Researcher: The binder covers a largely hydrophobic patch on an HPr family phosphocarrier protein from Eubacteriales, formed by helices and neighbouring strands, with charged residues around it.

The target is MTKVRISFWDMDSIIKFMEITGTYSYNMELSCGNYVVDAKSVLAVFAMRTARNLELRIHSSECDDLLRDLEVYRDQWKLEHETMAIC

The starting minibinder is GKSPEELIAELEESFKKEPAVSKEQEKLEALVIYLLKKAAKAGEMSPEEAKEHNRELLELLRAIKKNPAMIRKLEKDAEIILEIGNEIRKRQ

This is the structural model for those sequences.
């Protein structure tokens, strides 16, 4: 099982996330507090979108392809402000 | 705890308490309820049917994005929607 922290910042980021996860066959869950939902459940992911401590759980130890596609979601602070000096 | 069907009924009643401001919003509200009821029966879906269901939900979200009043309504009911997702997952 692979666990990664993720964040969303607008409706387009959620839509793109759902497009990406929908192309993979991995079993995935999104956790926020006491709630755990299927990461492919569009409306439940929408409901979680503003939570600070979202944990994506991927039921595979070998998912580098998915993790590469999701890199942009793993650090909201890197993508939220284009004026940030992160490089 | 409450079943997904009970929670969906609560969401539908919550939608009725605040009437839609447009026919487009009214249609989006109906689609949300319809697709959530379908999701509650996901264990009866083939992999092909489940894939098509997810495509329908994604298209719904794209339509909701264009409707600020619908976005606000979903935000008001976010906890109920989250509980629905949680209970559907537990069923599987």

How do they fit together?

Modeller: Binder helix 3 lies against target M11, I15, M18 and V42, while helix 4 runs across F46, A47, M48 and Y35. Helix 2 reaches target L43. All structures and binding outcomes here are computed, not measured. Each round mutates the best binder so far, the template.

Researcher: After K65I/I71V, does the binder bind more or less avidly?

Modeller: Apparently neither; predicted binding is about unchanged, so the template stays. Binder 65 keeps touching target M11 but trades its salt bridge with D12 for packing on I15. V71 also reaches M11, while binder L61 leaves it. The gains and losses may cancel.

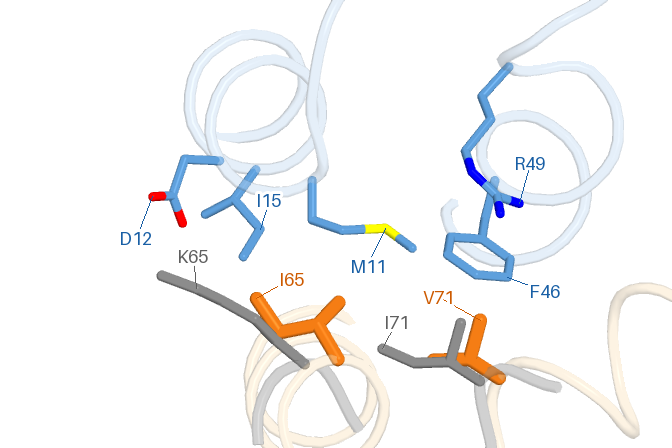
K65I/I71V near target M11, D12 and I15, with old side chains gray, new ones orange and target residues blue. In every panel, a dashed line is a polar contact in that particular model; the discussion ignores those that don't recur across predictions.

Researcher: Can you tell me whether A78N/E83A damages the interface?

Modeller: No, predicted binding holds, and the template stands. Binder N78 rests on target A47 as alanine does. Shortening binder 83 nearly removes its contact with target Y35, suggesting that contact contributes little.

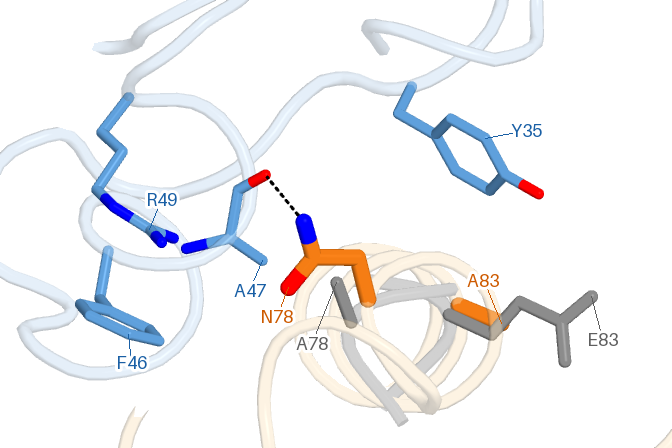
A78N/E83A with target Y35 and A47.

Researcher: Evaluate E75H/N86H against the template.

Modeller: It probably matches the template, which remains. Binder H75 gives up the salt bridge to target R49 and touches T50. H86 preserves asparagine's packing on target Y35 and hydrogen bond to the V36 backbone. Binder E79 gains a hydrogen bond to Y35, perhaps compensating.

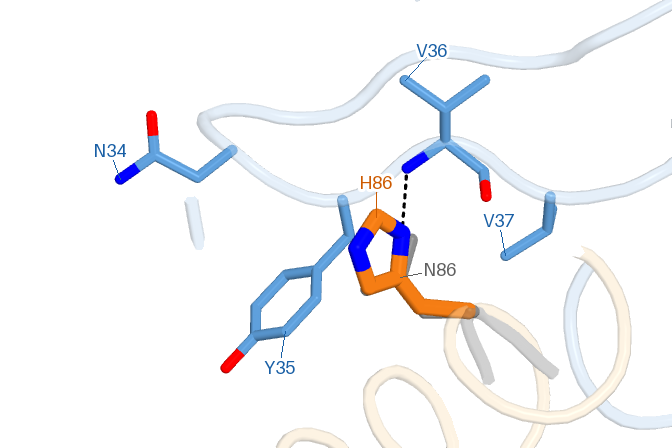
N86H beside target Y35 and V36.

Researcher: Is L74N/I81F an upgrade?

Modeller: No, it's predicted to be a large downgrade. In the template, binder L74 covers target F46, and I81 meets L43 and A47. The mutant cannot be placed reliably, so its contacts are unknown. A polar amide at 74 or a bulky ring at 81 could each disrupt this hydrophobic fit.

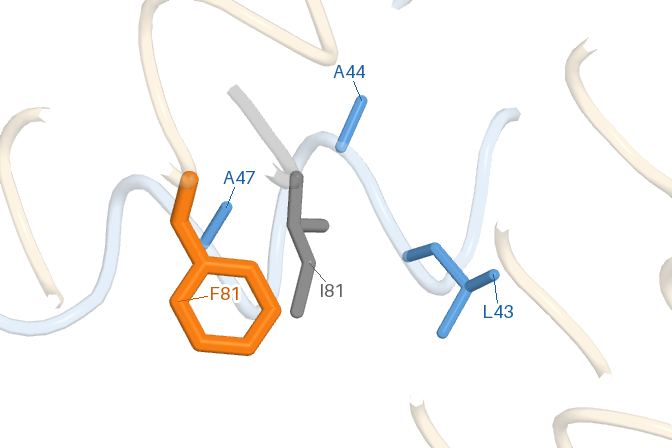
I81F with target L43, A44 and A47.

Researcher: Does N54Y/L82I make binding more or less avid?

Modeller: Less avid, the prediction suggests. The binder adopts another pose. Its N54 only grazes target K40 in the template, while L82 packs against Y35, A47 and M48; neither replacement holds a stable contact. Either mutation could drive the shift.

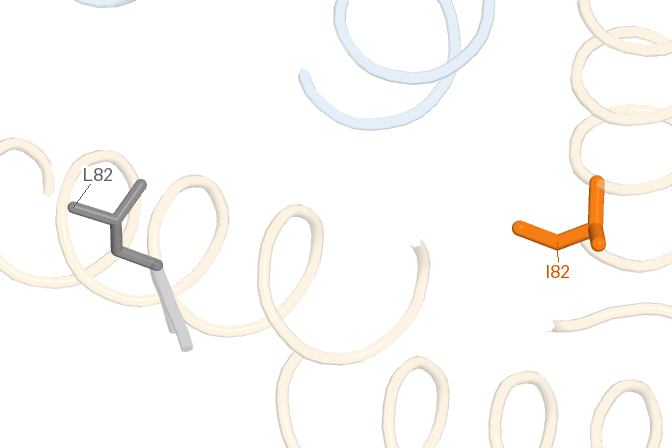
L82I, with the old binder laid onto the new pose and no target residue close enough to draw.

Researcher: Does E83L/N86R harm the interface?

Modeller: No, binding likely holds in the model, and the template is unchanged. Binder L83 still lies against target Y35. R86 loses the hydrogen bond to the V36 backbone and merely brushes that strand. The bond seems dispensable here, unless leucine makes up for it.

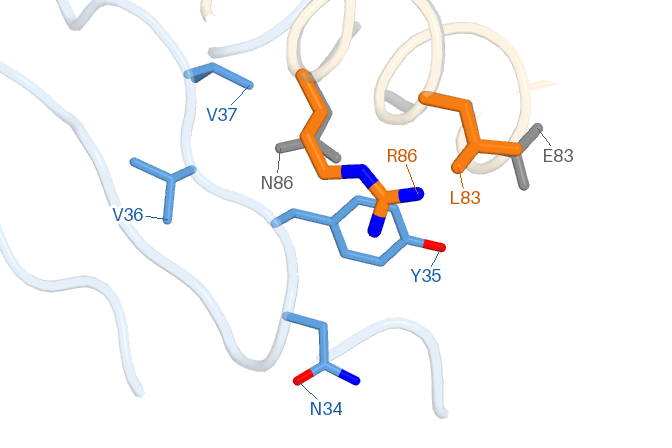
E83L/N86R alongside target N34, Y35, V36 and V37.

Researcher: How does I81L/G85V compare with the template?

Modeller: It's predicted to underperform. Binder L81 retains target L43 and A47, and V85 packs on V37 and A44, which glycine hardly reaches. Added contact doesn't explain a loss, though valine may crowd a close approach or leucine may fit less well.

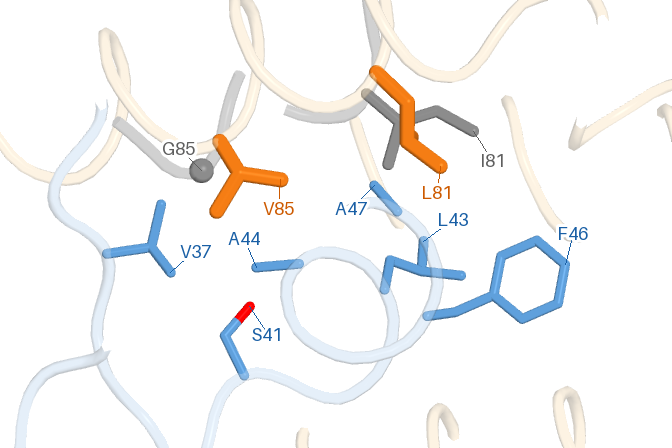
I81L/G85V with target V37, L43, A44 and A47.

Researcher: Would L74F/A78Y be an upgrade?

Modeller: No, it's a predicted downgrade. Binder F74 keeps target F46 and adds L43, but Y78 almost loses the A47 contact that alanine makes. Asparagine seems tolerated at 78, so the ring may be too large, although F74 could also be responsible.

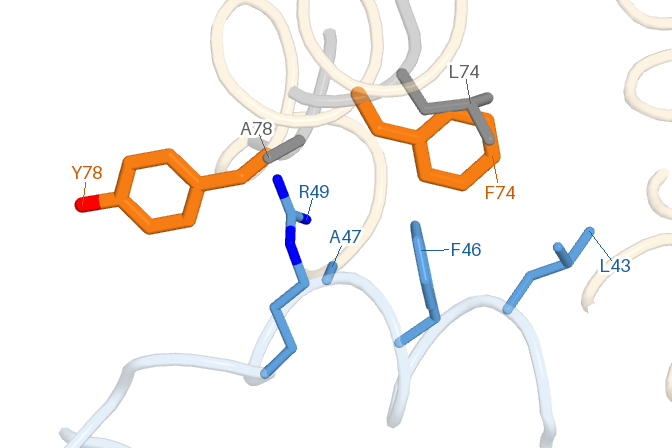
L74F/A78Y near target L43, F46 and A47.

Researcher: After L82I/N86Q, is binding more or less avid?

Modeller: Far more avid, by prediction, and this becomes the template. Binder I82 keeps target Y35, A47 and M48, and Q86 keeps Y35 and the hydrogen bond to the V36 backbone. Binder E79 gains a hydrogen bond to Y35, while L58 leaves E19. Such similar contacts don't explain the gain; branched isoleucine and longer glutamine may simply fit better. The earlier setback with L82I now points toward its partner, N54Y.

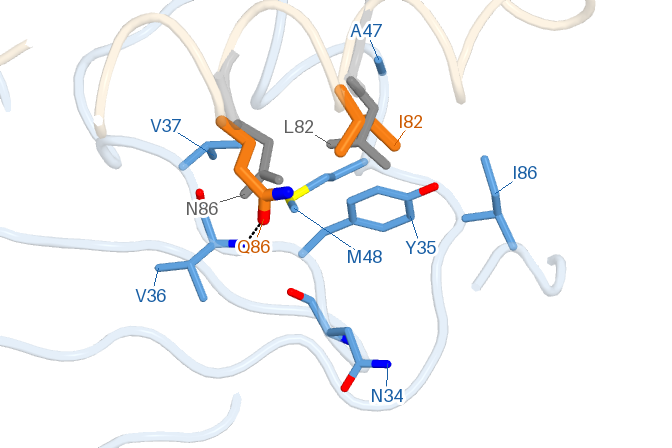
L82I/N86Q against target Y35, V36, A47 and M48.

Researcher: Can you say whether R62Y/I82W damages the interface?

Modeller: Yes, predicted binding suffers badly. Binder 62 stays on target I15, but its salt bridge with E19 becomes a hydrogen bond. W82 loses target M48 and reaches C32, V37 and L54, while binder L61 leaves V42. Tryptophan may distort the fit, and the missing charge may also matter.

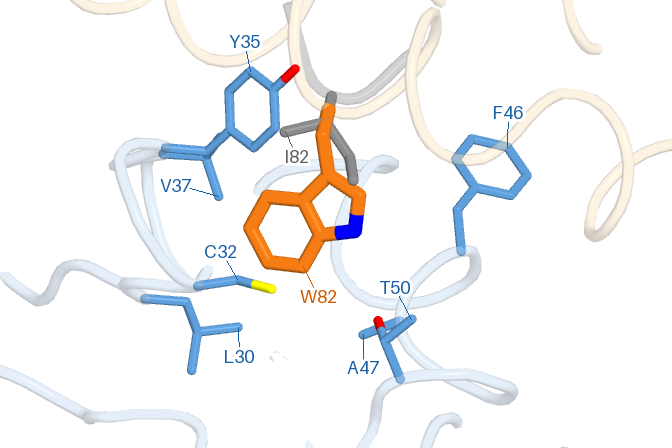
I82W among target C32, Y35, V37 and A47.

Researcher: Evaluate A42K/E75D against the template.

Modeller: It probably outperforms the template in the model, and replaces it. Binder 42, in helix 2, goes from no lasting contact to skimming target D38, perhaps adding some charge attraction. The shorter D75 keeps the salt bridge to target R49 without glutamate's packing, and binder A78 leaves A47. Neither mutation can take sole credit.

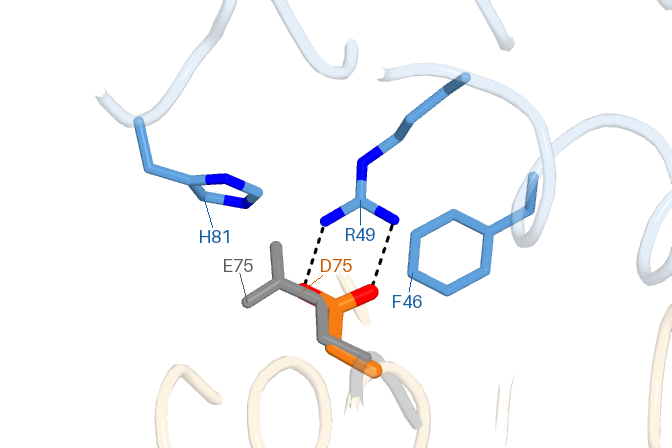
E75D near target F46, R49 and H81.

Researcher: Is I82L/Q86T an upgrade?

Modeller: No, the prediction is a downgrade. Binder L82 keeps isoleucine's partners and adds target A44 and I86. Binder T86, however, scarcely reaches target Y35 and loses the bond to V36. Losing that bond appears harmless with E83L/N86R, so the cause may instead be undoing the particular fit of isoleucine and glutamine.

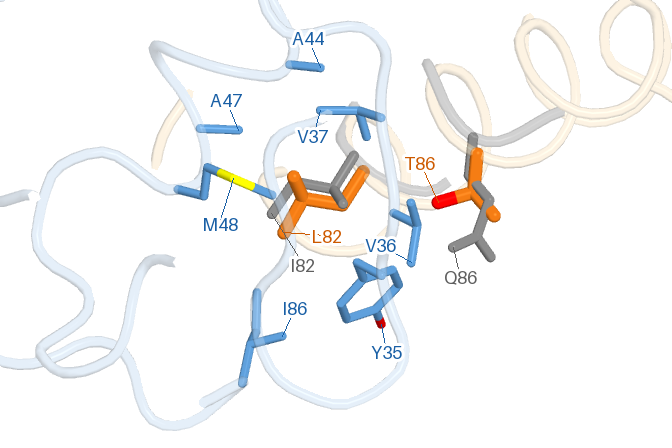
I82L/Q86T with target Y35, V36, A47 and M48.

Researcher: With K65N/E83P, does it bind more or less avidly?

Modeller: Much less avidly, the model suggests. Binder N65 touches target M11 and I15 without lysine's bridge to D12, and P83 still meets Y35. K65I loses that bridge too with no net cost, so I suspect proline, which lacks the backbone NH that helix 4 needs.

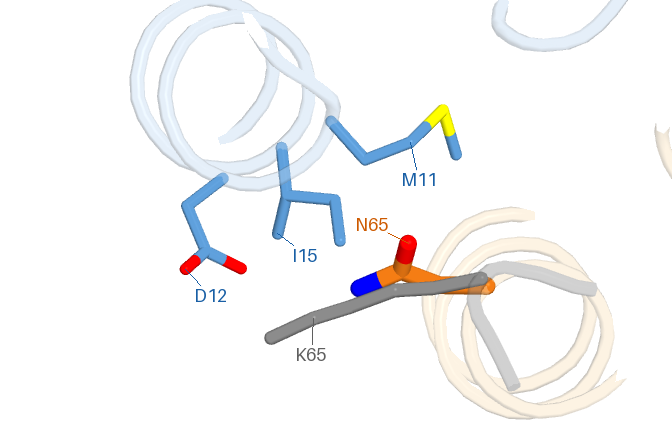
K65N beside target M11, D12 and I15.

Researcher: Does L61F/R89Y hurt the interface?

Modeller: Yes, binding is expected to suffer greatly. Binder F61 adds target I14 to leucine's M11, I15, V42 and F46, but its neighbours L58 and L60 lose M18 and L43, hinting that the ring displaces helix 3. Binder Y89 stays on target V36 and V37, but offers E29 a hydrogen bond in place of a salt bridge.

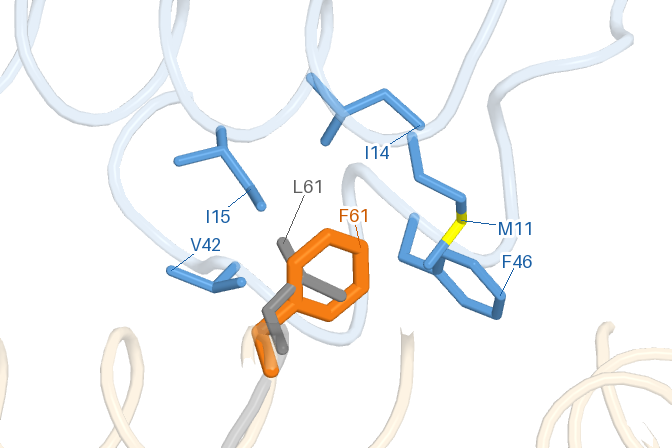
L61F among target M11, I14, I15, V42 and F46.

Researcher: How does D75R/E79S measure up?

Modeller: It's predicted to fall far below the template. Binder R75 replaces the salt bridge to target R49 with a glancing contact, and S79 loses glutamate's faint touch on Y35. Histidine at 75 seems tolerated earlier without the bridge, so repulsion between the arginines is a plausible cause.

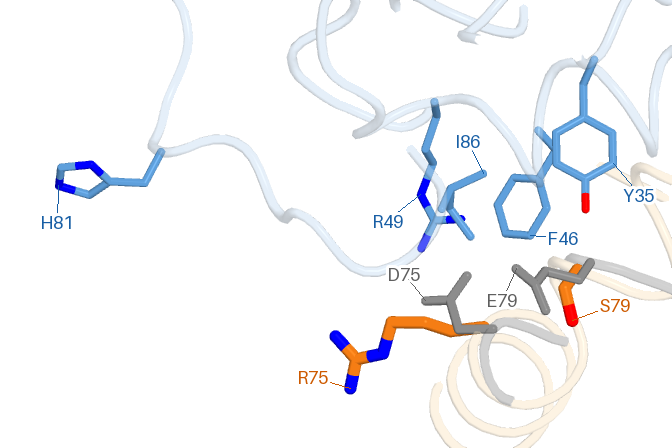
D75R/E79S with target Y35, F46 and R49.

Researcher: Is L57Y/R62Q an upgrade?

Modeller: No, it's a steep predicted downgrade, with a changed pose. Binder 57 moves from target V42 and L43 to F46, and Q62 loses both I15 and the bridge to E19. Extra bulk, lost charge or both may unseat helix 3.

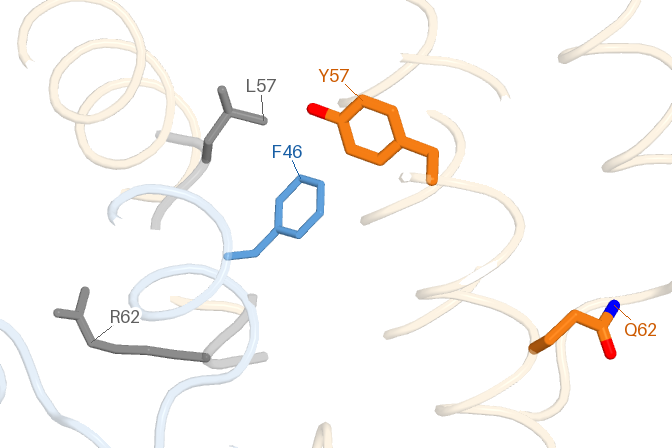
L57Y/R62Q with target F46, the old binder laid onto the new pose.

Researcher: After D75E/Q86H, is binding more or less avid?

Modeller: Far less avid, according to the prediction. Binder E75 still bridges to target R49 and now packs against it, while H86 retains Y35 and the bond to V36. Binder A78 regains A47, and L60 leaves L43. These small changes don't account for the drop, and both residues seem tolerated in earlier designs.

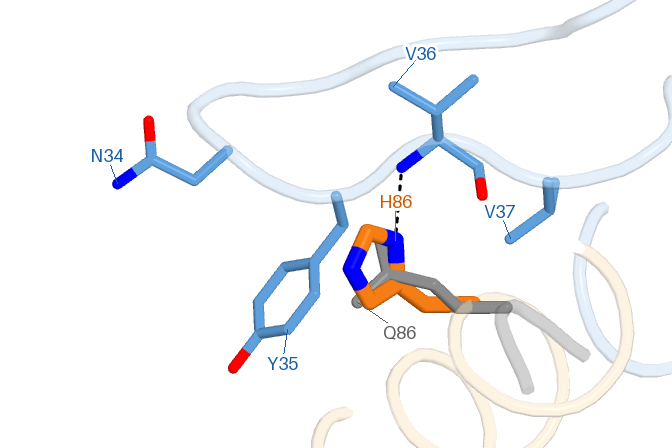
Q86H beside target Y35 and V36.

Researcher: Can you tell me whether R62D/I82M damages the interface?

Modeller: Yes, predicted binding suffers heavily, and the pose changes. Binder D62 loses target I15 and E19, whose negative charge may repel it. M82 abandons target Y35, A47 and M48 for L43, though that could be a consequence of the shift.

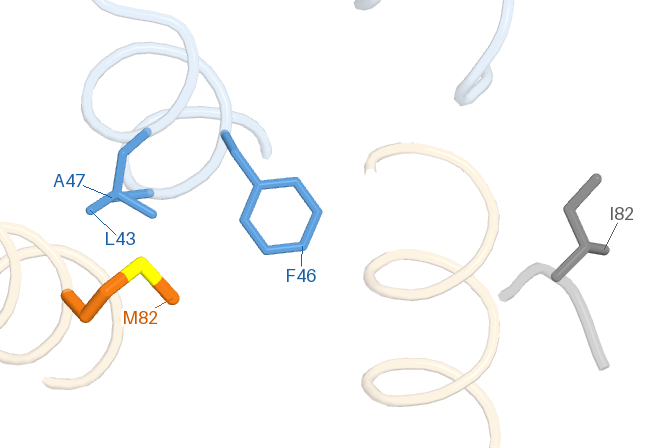
I82M near target L43, F46 and A47, the old binder laid onto the new pose.

Researcher: Which design comes out best overall?

Modeller: The one carrying A42K/E75D/L82I/N86Q. It has a confidently modelled interface and is predicted to bind far better than the start.

Its sequence is GKSPEELIAELEESFKKEPAVSKEQEKLEALVIYLLKKAAKKGEMSPEEAKEHNRELLELLRAIKKNPAMIRKLDKDAEIIIEIGQEIRKRQ

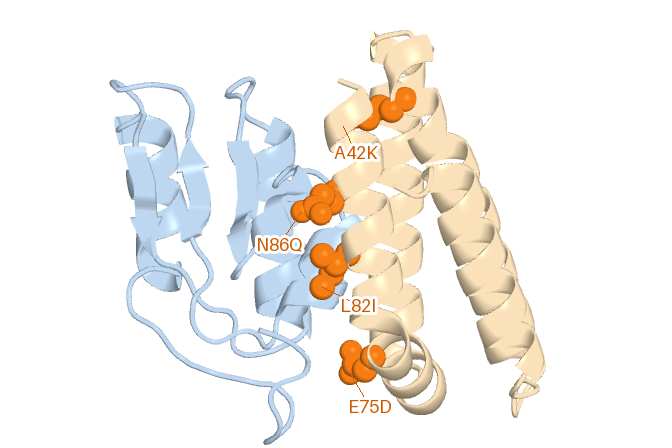
The final complex, with the target pale blue, the binder pale orange and side chains that differ from the start as orange spheres.

Researcher: What does this target want from a binder?

Modeller: The predictions favor medium-sized aliphatic side chains over its hydrophobic patch: binder L57 and L61 around target V42, L74 on F46, I81 on L43 and A47, and I82 on Y35, A47 and M48. They favor pairing I82 with Q86, whose amide reaches the V36 backbone.

Around that patch, they favor complementary charges: binder R62 facing target E19, R89 facing E29, and D75 facing R49, adopted together with K42. Every design replacing R62 fares far worse, whereas 65 and 83 accept some substitutions.

Since mutations come in pairs, the cautions are inferences: avoid aromatic bulk at binder 57, 61, 74, 78, 81 and 82, valine at the close-lying G85, proline within helix 4, and like charges facing each other. More contacts alone don't bring better predicted binding.